Mutating an antibody Fv against a 4Fe-4S ferredoxin domain

The target was a 4Fe-4S ferredoxin iron-sulfur binding domain protein from Thermoprotei, possibly just one domain of the full protein.

Target sequence: MEPRAEATRCVHCGFCEMVCPTYRLYRMRHYGPRGRLHIIANSDGLLSGEAYRSVMTCLACGACDTQCPAGIKIAEVIRGFKAELVKRALR

The binder was an antibody Fv, with a heavy chain (HC) and a light chain (LC).

Starting design: VH: QVQLVQSGAEVKKPGSSVKVSCKASGYTFKNSPIHWVRQAPGQGLEWIGYIFPYFDHTEYNQKFKDKATITADESTNTAYMELSSLRSEDTAVYYCARERGAFDYWGQGTLVTVSS VL: DIQMTQSPSTLSASVGDRVTITCSASSSIDYVHWYQQKPGKAPKLLIYTASRLASGVPARFSGSGSGTEFTLTISSLQPDDFATYYCHQDYSEPFTFGQGTKVEVK

Predicted starting complex, target first:
Amino acid sequence: MEPRAEATRCVHCGFCEMVCPTYRLYRMRHYGPRGRLHIIANSDGLLSGEAYRSVMTCLACGACDTQCPAGIKIAEVIRGFKAELVKRALR
Amino acid sequence: QVQLVQSGAEVKKPGSSVKVSCKASGYTFKNSPIHWVRQAPGQGLEWIGYIFPYFDHTEYNQKFKDKATITADESTNTAYMELSSLRSEDTAVYYCARERGAFDYWGQGTLVTVSS
Amino acid sequence: DIQMTQSPSTLSASVGDRVTITCSASSSIDYVHWYQQKPGKAPKLLIYTASRLASGVPARFSGSGSGTEFTLTISSLQPDDFATYYCHQDYSEPFTFGQGTKVEVK
């Protein structure tokens, strides 16, 4: 799947935030699943600063996947985007 | 056809309490947070807190955590906000709003006037 | 807490003018939402997630920005657009609004 296209399907409902460990800990959009999807959807393929920290702090636990009404496999999208970042760094 | 209908205006004495209702229709009530926002006369908007009924989860602006109590009744699709120990500075219009990305639908507002 | 500061506080304009309202956040955030409020009425959502138009909102409204600086633009002001406008952040609790910008007849 293409992570950016899939991230664009997010409707920003917030269900995923209620089960996300990093969102519950930090109480910031950036450390929750829909915030990460927003960053991915608007990425040009590179991240730096806070956007990088947002995506890279995802625990990949998959709890959010069961809560998404749009059926987005959020953990898989984030994992796929991380893999793209790593591939670019190794080139 | 999303609609939030709030209870009517209230005039209260200092030290009393008030409970404002917000009845929702046109969507699945439990699937969206309901936020409460106040606006003192001639002033801007101030966020109080929300309830997400699906999770029975509330959050409050620290400023209001000893003032406001937010609840919901899923059987009647109604959110409530109770304000305690009312003072004159609590005089404001209180709005409920549904969140779906942003506050996309608002109630008509409930004026609470606190005077002796 | 993230403070949202709007500029200007009051703006006098004529029908047909291009109107720009700015919103500054005290620290970096991803986006803001914009609301319109007329006297005695509830706020109405105009723009969400920095630049997305809410349903039923005329195309003359647009939003942009990132980080700490955001703008709402009305490309050609109409009589219905005289109102107070608020920006809003829901990036970090407590969620906060700008103090408002009143757009009034010149």

Numbering is sequential along each chain, and residues without an HC or LC label belong to the target. The site combined a loop from C10 to F15, helical residues including E17, M18 and Y23, and a largely basic stretch running from R27 to H38. All structures and outcomes here were computed from models of the complex, and none was measured.

1. HC Y54W, HC E99P and LC D90Q together made predicted binding much weaker than in the starting design. HC Y54 had rested against F15, HC E99 had formed a salt bridge with R34, and LC D90 had held R29 through a salt bridge and a backbone hydrogen bond. The variant could not be placed reliably on the target. Removing acids that paired with arginines was a plausible cause, though the mutations were not separated.

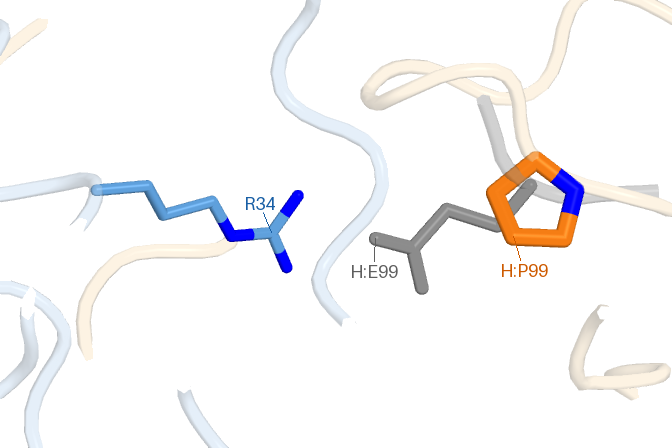
HC E99P near target R34, overlaid on the earlier design's pose, with the old side chain gray, the new one orange and target residues blue. Throughout, dashed lines are the polar contacts of just the one model drawn; the text goes by what most predictions agree on, which may be fewer bonds.

2. With HC E59I alone, the design ranked far lower. The glutamate had lain along R27 and formed a salt bridge with it, and without it no dependable binding mode emerged. Isoleucine offers an arginine no complementary charge, which suggested that this ion pair helped anchor the Fv.

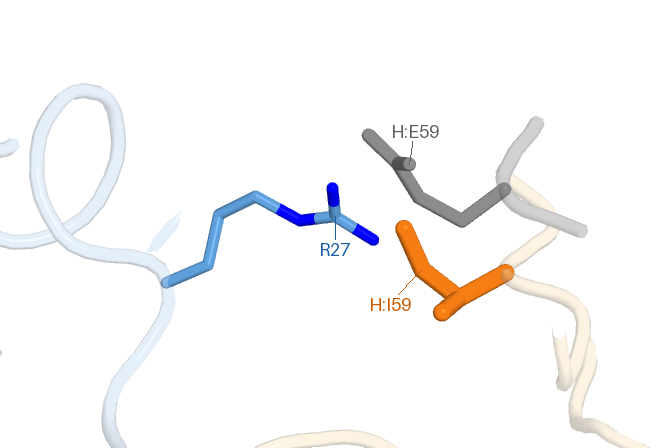
HC E59I beside target R27.

3. Combining HC Y54N, LC T49N and LC D90I was predicted to bind far worse. The first removed an aromatic ring from F15, the second changed a residue that only grazed H38, and the third took away the charge facing R29. The complex was too uncertain to show new contacts or to apportion the loss.

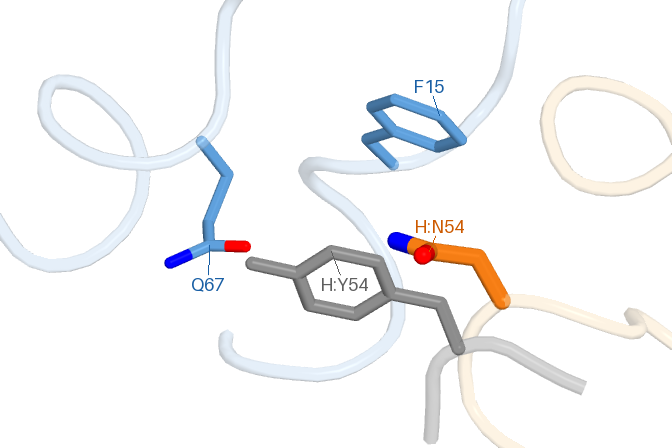
HC Y54N with target F15 and Q67.

4. HC Y54D, LC D30T and LC R52Q were expected to hurt badly as a set. LC D30 had touched and hydrogen-bonded to H30, whereas LC R52 had no consistent partner. Again the docking was unresolved. Aspartate seemed a poor neighbor for the nonpolar ring of F15, but the light-chain mutations could also have contributed.

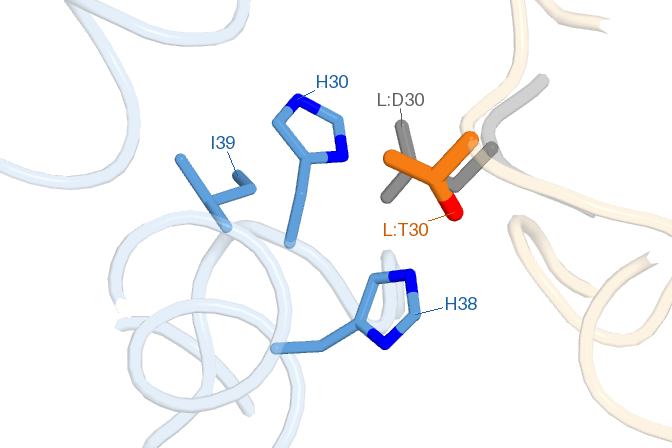
LC D30T with target H30, H38 and I39.

5. On introducing HC P33Y, the modelled interface improved. The proline in CDR-H1 had only brushed C13, while the tyrosine lay against G14 and M18 and hydrogen-bonded to E17. Its ring and hydroxyl apparently suited an underfilled spot with both nonpolar and polar partners. Elsewhere, HC Y50 gained a hydrogen bond to Y23, HC F55 reached V19, and HC E99 added a salt bridge with R29. This became the best design so far.

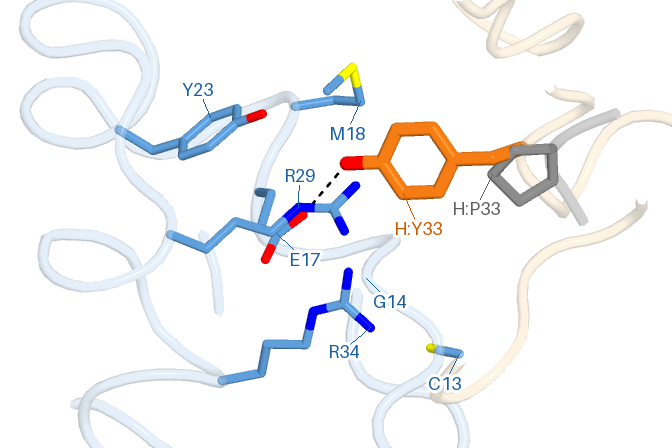
HC P33Y among target C13, G14, E17, M18, Y23, R29 and R34.

6. HC E99N weakened predicted binding. The glutamate had bridged R29 and R34, whereas the shorter, neutral asparagine made only glancing contact with C13 and F15. The hydrogen bonds from HC Y33 to E17 and HC Y50 to Y23 also disappeared. New contacts, including a hydrogen bond from LC Y31 to R29, did not compensate. The arginines seemed to need a negative charge here, and HC E99 stayed.

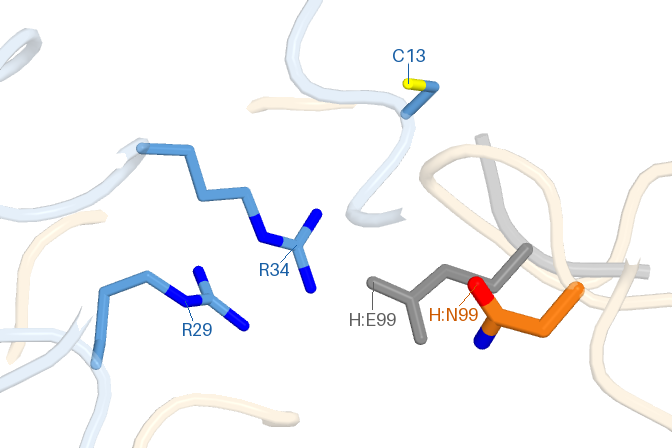
HC E99N with target C13, R29 and R34.

7. The pair HC Y54A and LC Y31E ranked far below the best design so far. Alanine no longer held any contact where the tyrosine had met F15, and glutamate only skimmed H38, which LC Y31 had leaned against. LC D90 also lost its packing with R29. The loss of aromatic surface in both chains was the likely explanation, although neither mutation was tried alone.

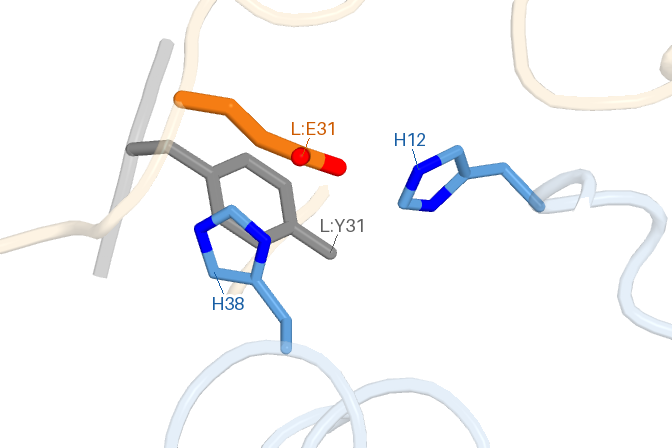
LC Y31E near target H12 and H38.

8. With HC F55M, HC E99N and LC S92Y, the modelled interface deteriorated sharply. HC F55 had covered F15, M18 and V19, and LC S92 had touched M28, but the variant gave no trustworthy arrangement to compare. HC E99N had already been unfavorable alone, so the larger drop suggested an added cost from one or both of its companions.

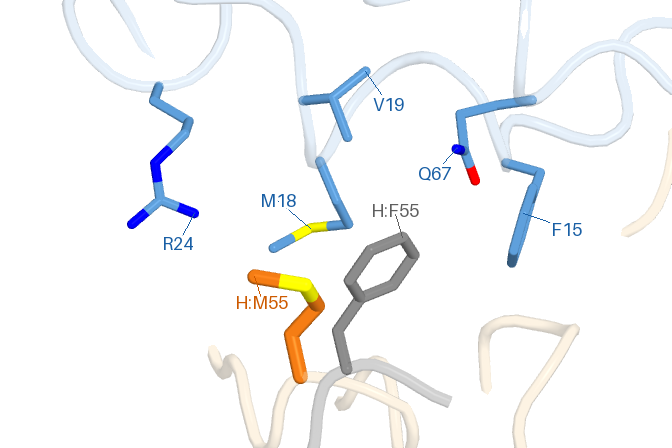
HC F55M with target F15, M18, V19, R24 and Q67.

9. HC Y33D, LC Y91F and LC F95M left predicted binding far weaker, with the Fv's position undetermined. Previously, LC Y91 had sat against M28 and H30 with a backbone hydrogen bond to R29, and LC F95 had flanked R29. HC Y33D was a natural suspect, since it removed the ring from G14 and M18 and would put an acid near E17, but it was not isolated.

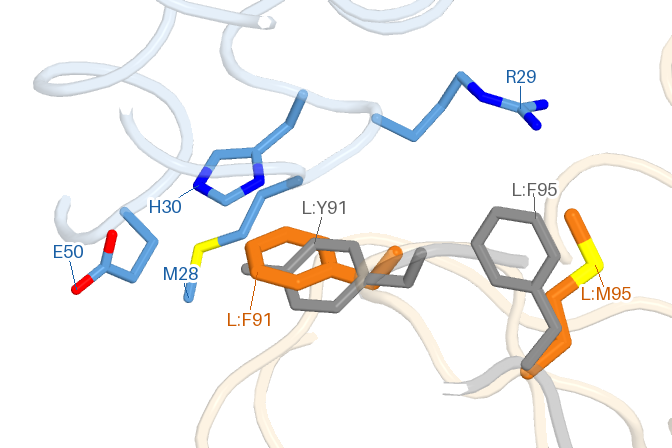
LC Y91F and LC F95M with target M28, R29, H30 and E50.

10. HC F55Y left the ranking essentially unchanged. The ring kept its contacts with F15, M18 and V19, and the tyrosine added hydrogen bonds to Q67 and the F15 backbone. These brought no clear gain, perhaps because they merely replaced bonds to water. The mutation was not carried forward from this design.

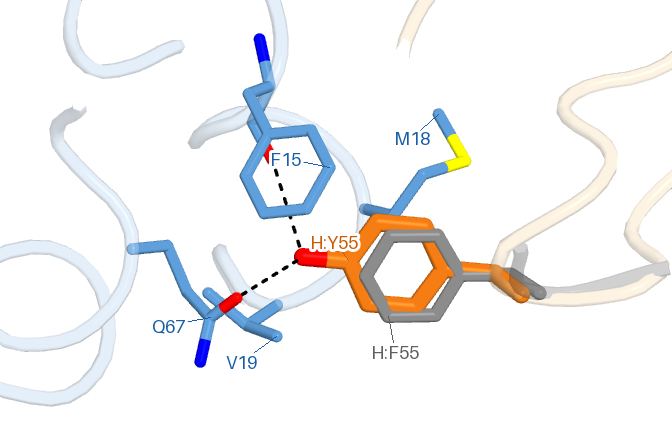
HC F55Y with target F15, M18, V19 and Q67.

11. The design carrying HC Y54W, HC H57W and LC T49N was predicted to bind much worse. The original residues had contacted F15 (HC Y54), M18 and R24 (HC H57), and H12 (LC T49). No credible complex was obtained. The tryptophans may have crowded CDR-H2, but without new contacts to inspect, that remained a guess.

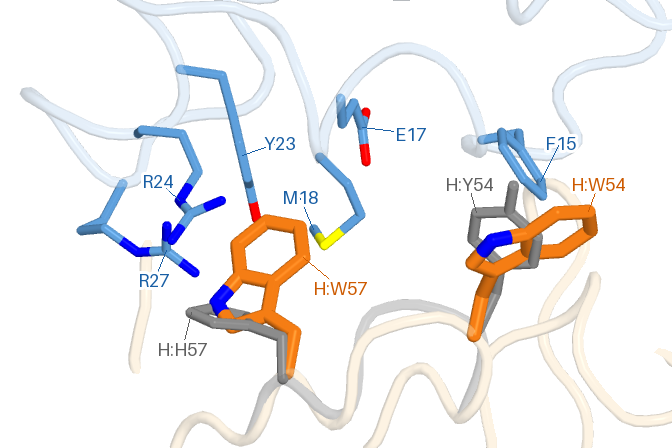
HC H57W and HC Y54W, overlaid on the earlier design's pose, with target F15, E17, M18, Y23, R24 and R27.

12. HC R100Y with LC E93Y made predicted binding stronger. The CDR-H3 arginine had only skirted V11, H12 and C13, whereas the tyrosine settled against V11, C13 and F15, a nonpolar patch that plausibly preferred a ring to a charge. LC Y93 kept the hydrogen bond to Y23 and the packing with R27, but gave up the salt bridge and backbone hydrogen bond to that arginine. Nearby, LC Y31 reached H12 and LC R52 hydrogen-bonded to the C10 backbone, while HC E59 lost its packing with R27. The contacts pointed to HC Y100 as the source of the gain, without proving it. Both mutations were kept.

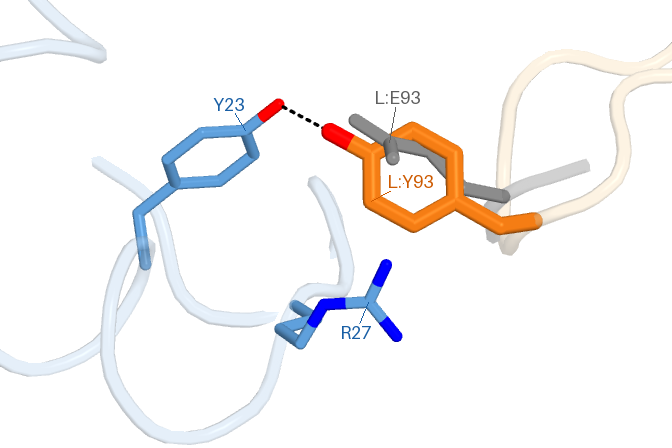
LC E93Y beside target Y23 and R27.

13. Together, HC F55Y, HC H57Y and LC F95Y ranked higher than the best design so far. HC Y57 extended the histidine's contact with M18 to R24, and LC Y95 added a hydrogen bond to R29 while still lying against it. HC Y55 kept M18 but lost V19, and HC Y50 joined the rings around M18. The gain came despite HC E99 sitting close to the like-charged E17 and the loss of hydrogen bonds from LC Y91 to R29 and LC Y93 to Y23. Since HC F55Y had been neutral earlier, the other two tyrosines were the likelier contributors. All three were carried forward.

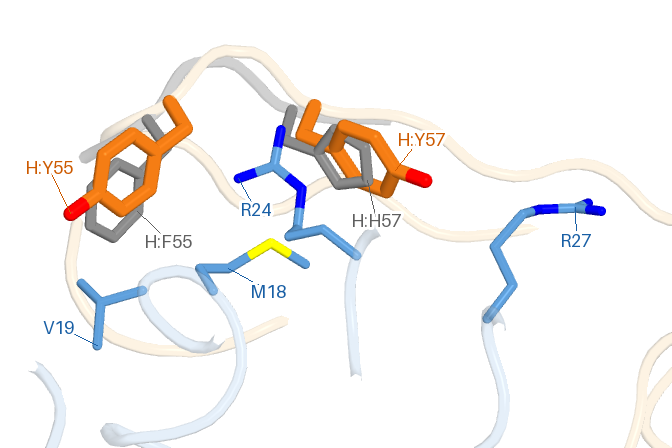
HC F55Y and HC H57Y with target M18, V19, R24 and R27.

14. HC F52W, LC Y91K and LC Y95I were collectively expected to hurt. Much of the new interface looked attractive: HC W52 spread from M18 onto G14 and F15, LC K91 retained M28 and H30 while adding a salt bridge with E50 and a backbone hydrogen bond to R29, and HC E99 no longer crowded E17. LC I95, however, lost hold of R29 entirely. That loss, or a lysine placed near this basic loop, may have outweighed the gains, and the set was dropped.

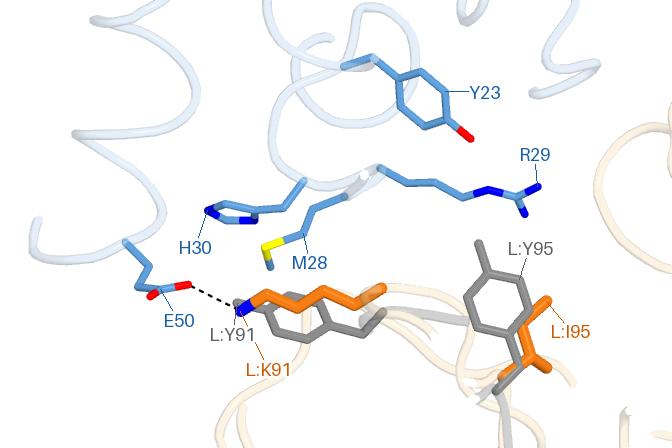
LC Y91K and LC Y95I with target Y23, M28, R29, H30 and E50.

15. HC N31W with LC D30Q made little difference to predicted binding. The old residues had been in only marginal contact with F15 and H30, respectively. The tryptophan instead met Q67 and the glutamine met I39, while HC Y50 lost its hydrogen bond to Y23. These looked like exchanges at the rim of the site, and neither was retained.

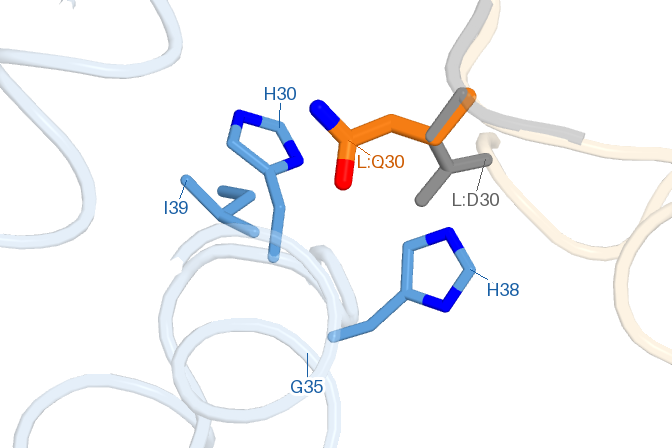
LC D30Q with target H30, G35, H38 and I39.

The best overall was design 13, which carried HC P33Y, F55Y, H57Y and R100Y with LC E93Y and F95Y. It ranked far above the start, and its interface was modelled with confidence.

Final design: VH: QVQLVQSGAEVKKPGSSVKVSCKASGYTFKNSYIHWVRQAPGQGLEWIGYIFPYYDYTEYNQKFKDKATITADESTNTAYMELSSLRSEDTAVYYCAREYGAFDYWGQGTLVTVSS VL: DIQMTQSPSTLSASVGDRVTITCSASSSIDYVHWYQQKPGKAPKLLIYTASRLASGVPARFSGSGSGTEFTLTISSLQPDDFATYYCHQDYSYPYTFGQGTKVEVK

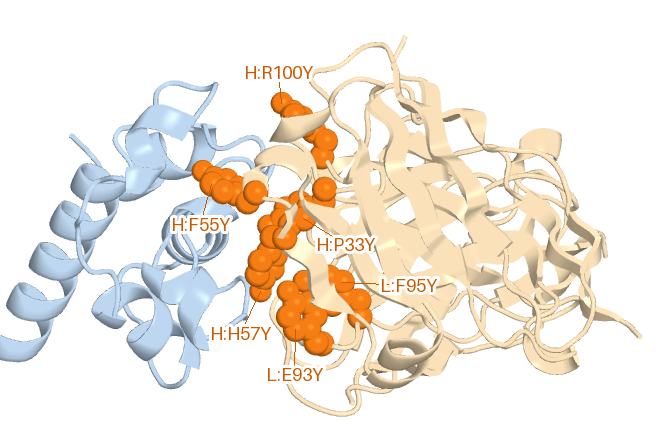
The whole final complex, with the target pale blue, the binder pale orange and side chains that differ from the start as orange spheres.

For this target, the predictions favored aromatic rings on the nonpolar patches and acids opposite the arginines. M18 was surrounded by HC Y33, Y50, F52, Y55 and Y57, and HC Y33, which also hydrogen-bonded to E17, was the one gain traced to a single mutation. HC Y100 covered V11, C13 and F15, while the HC G101 backbone and LC Y31, Y48 and T49 held H12. LC Y91 lay against M28 and H30, and LC Y93 and Y95 flanked R27 and R29. The acids to keep were HC E59 for R27 and HC E99 for R29 and R34, and probably LC D90 for R29, whereas the charge of LC E93 could be spared in the design that added HC Y100.

The models argued against neutralizing those anchoring acids or trading interface rings for small, acidic or aliphatic side chains. Every design that changed HC Y54 ranked far lower, although always alongside other mutations, so tyrosine remained the cautious choice there. Extra hydrogen bonds or bulk at the rim did not by themselves strengthen predicted binding.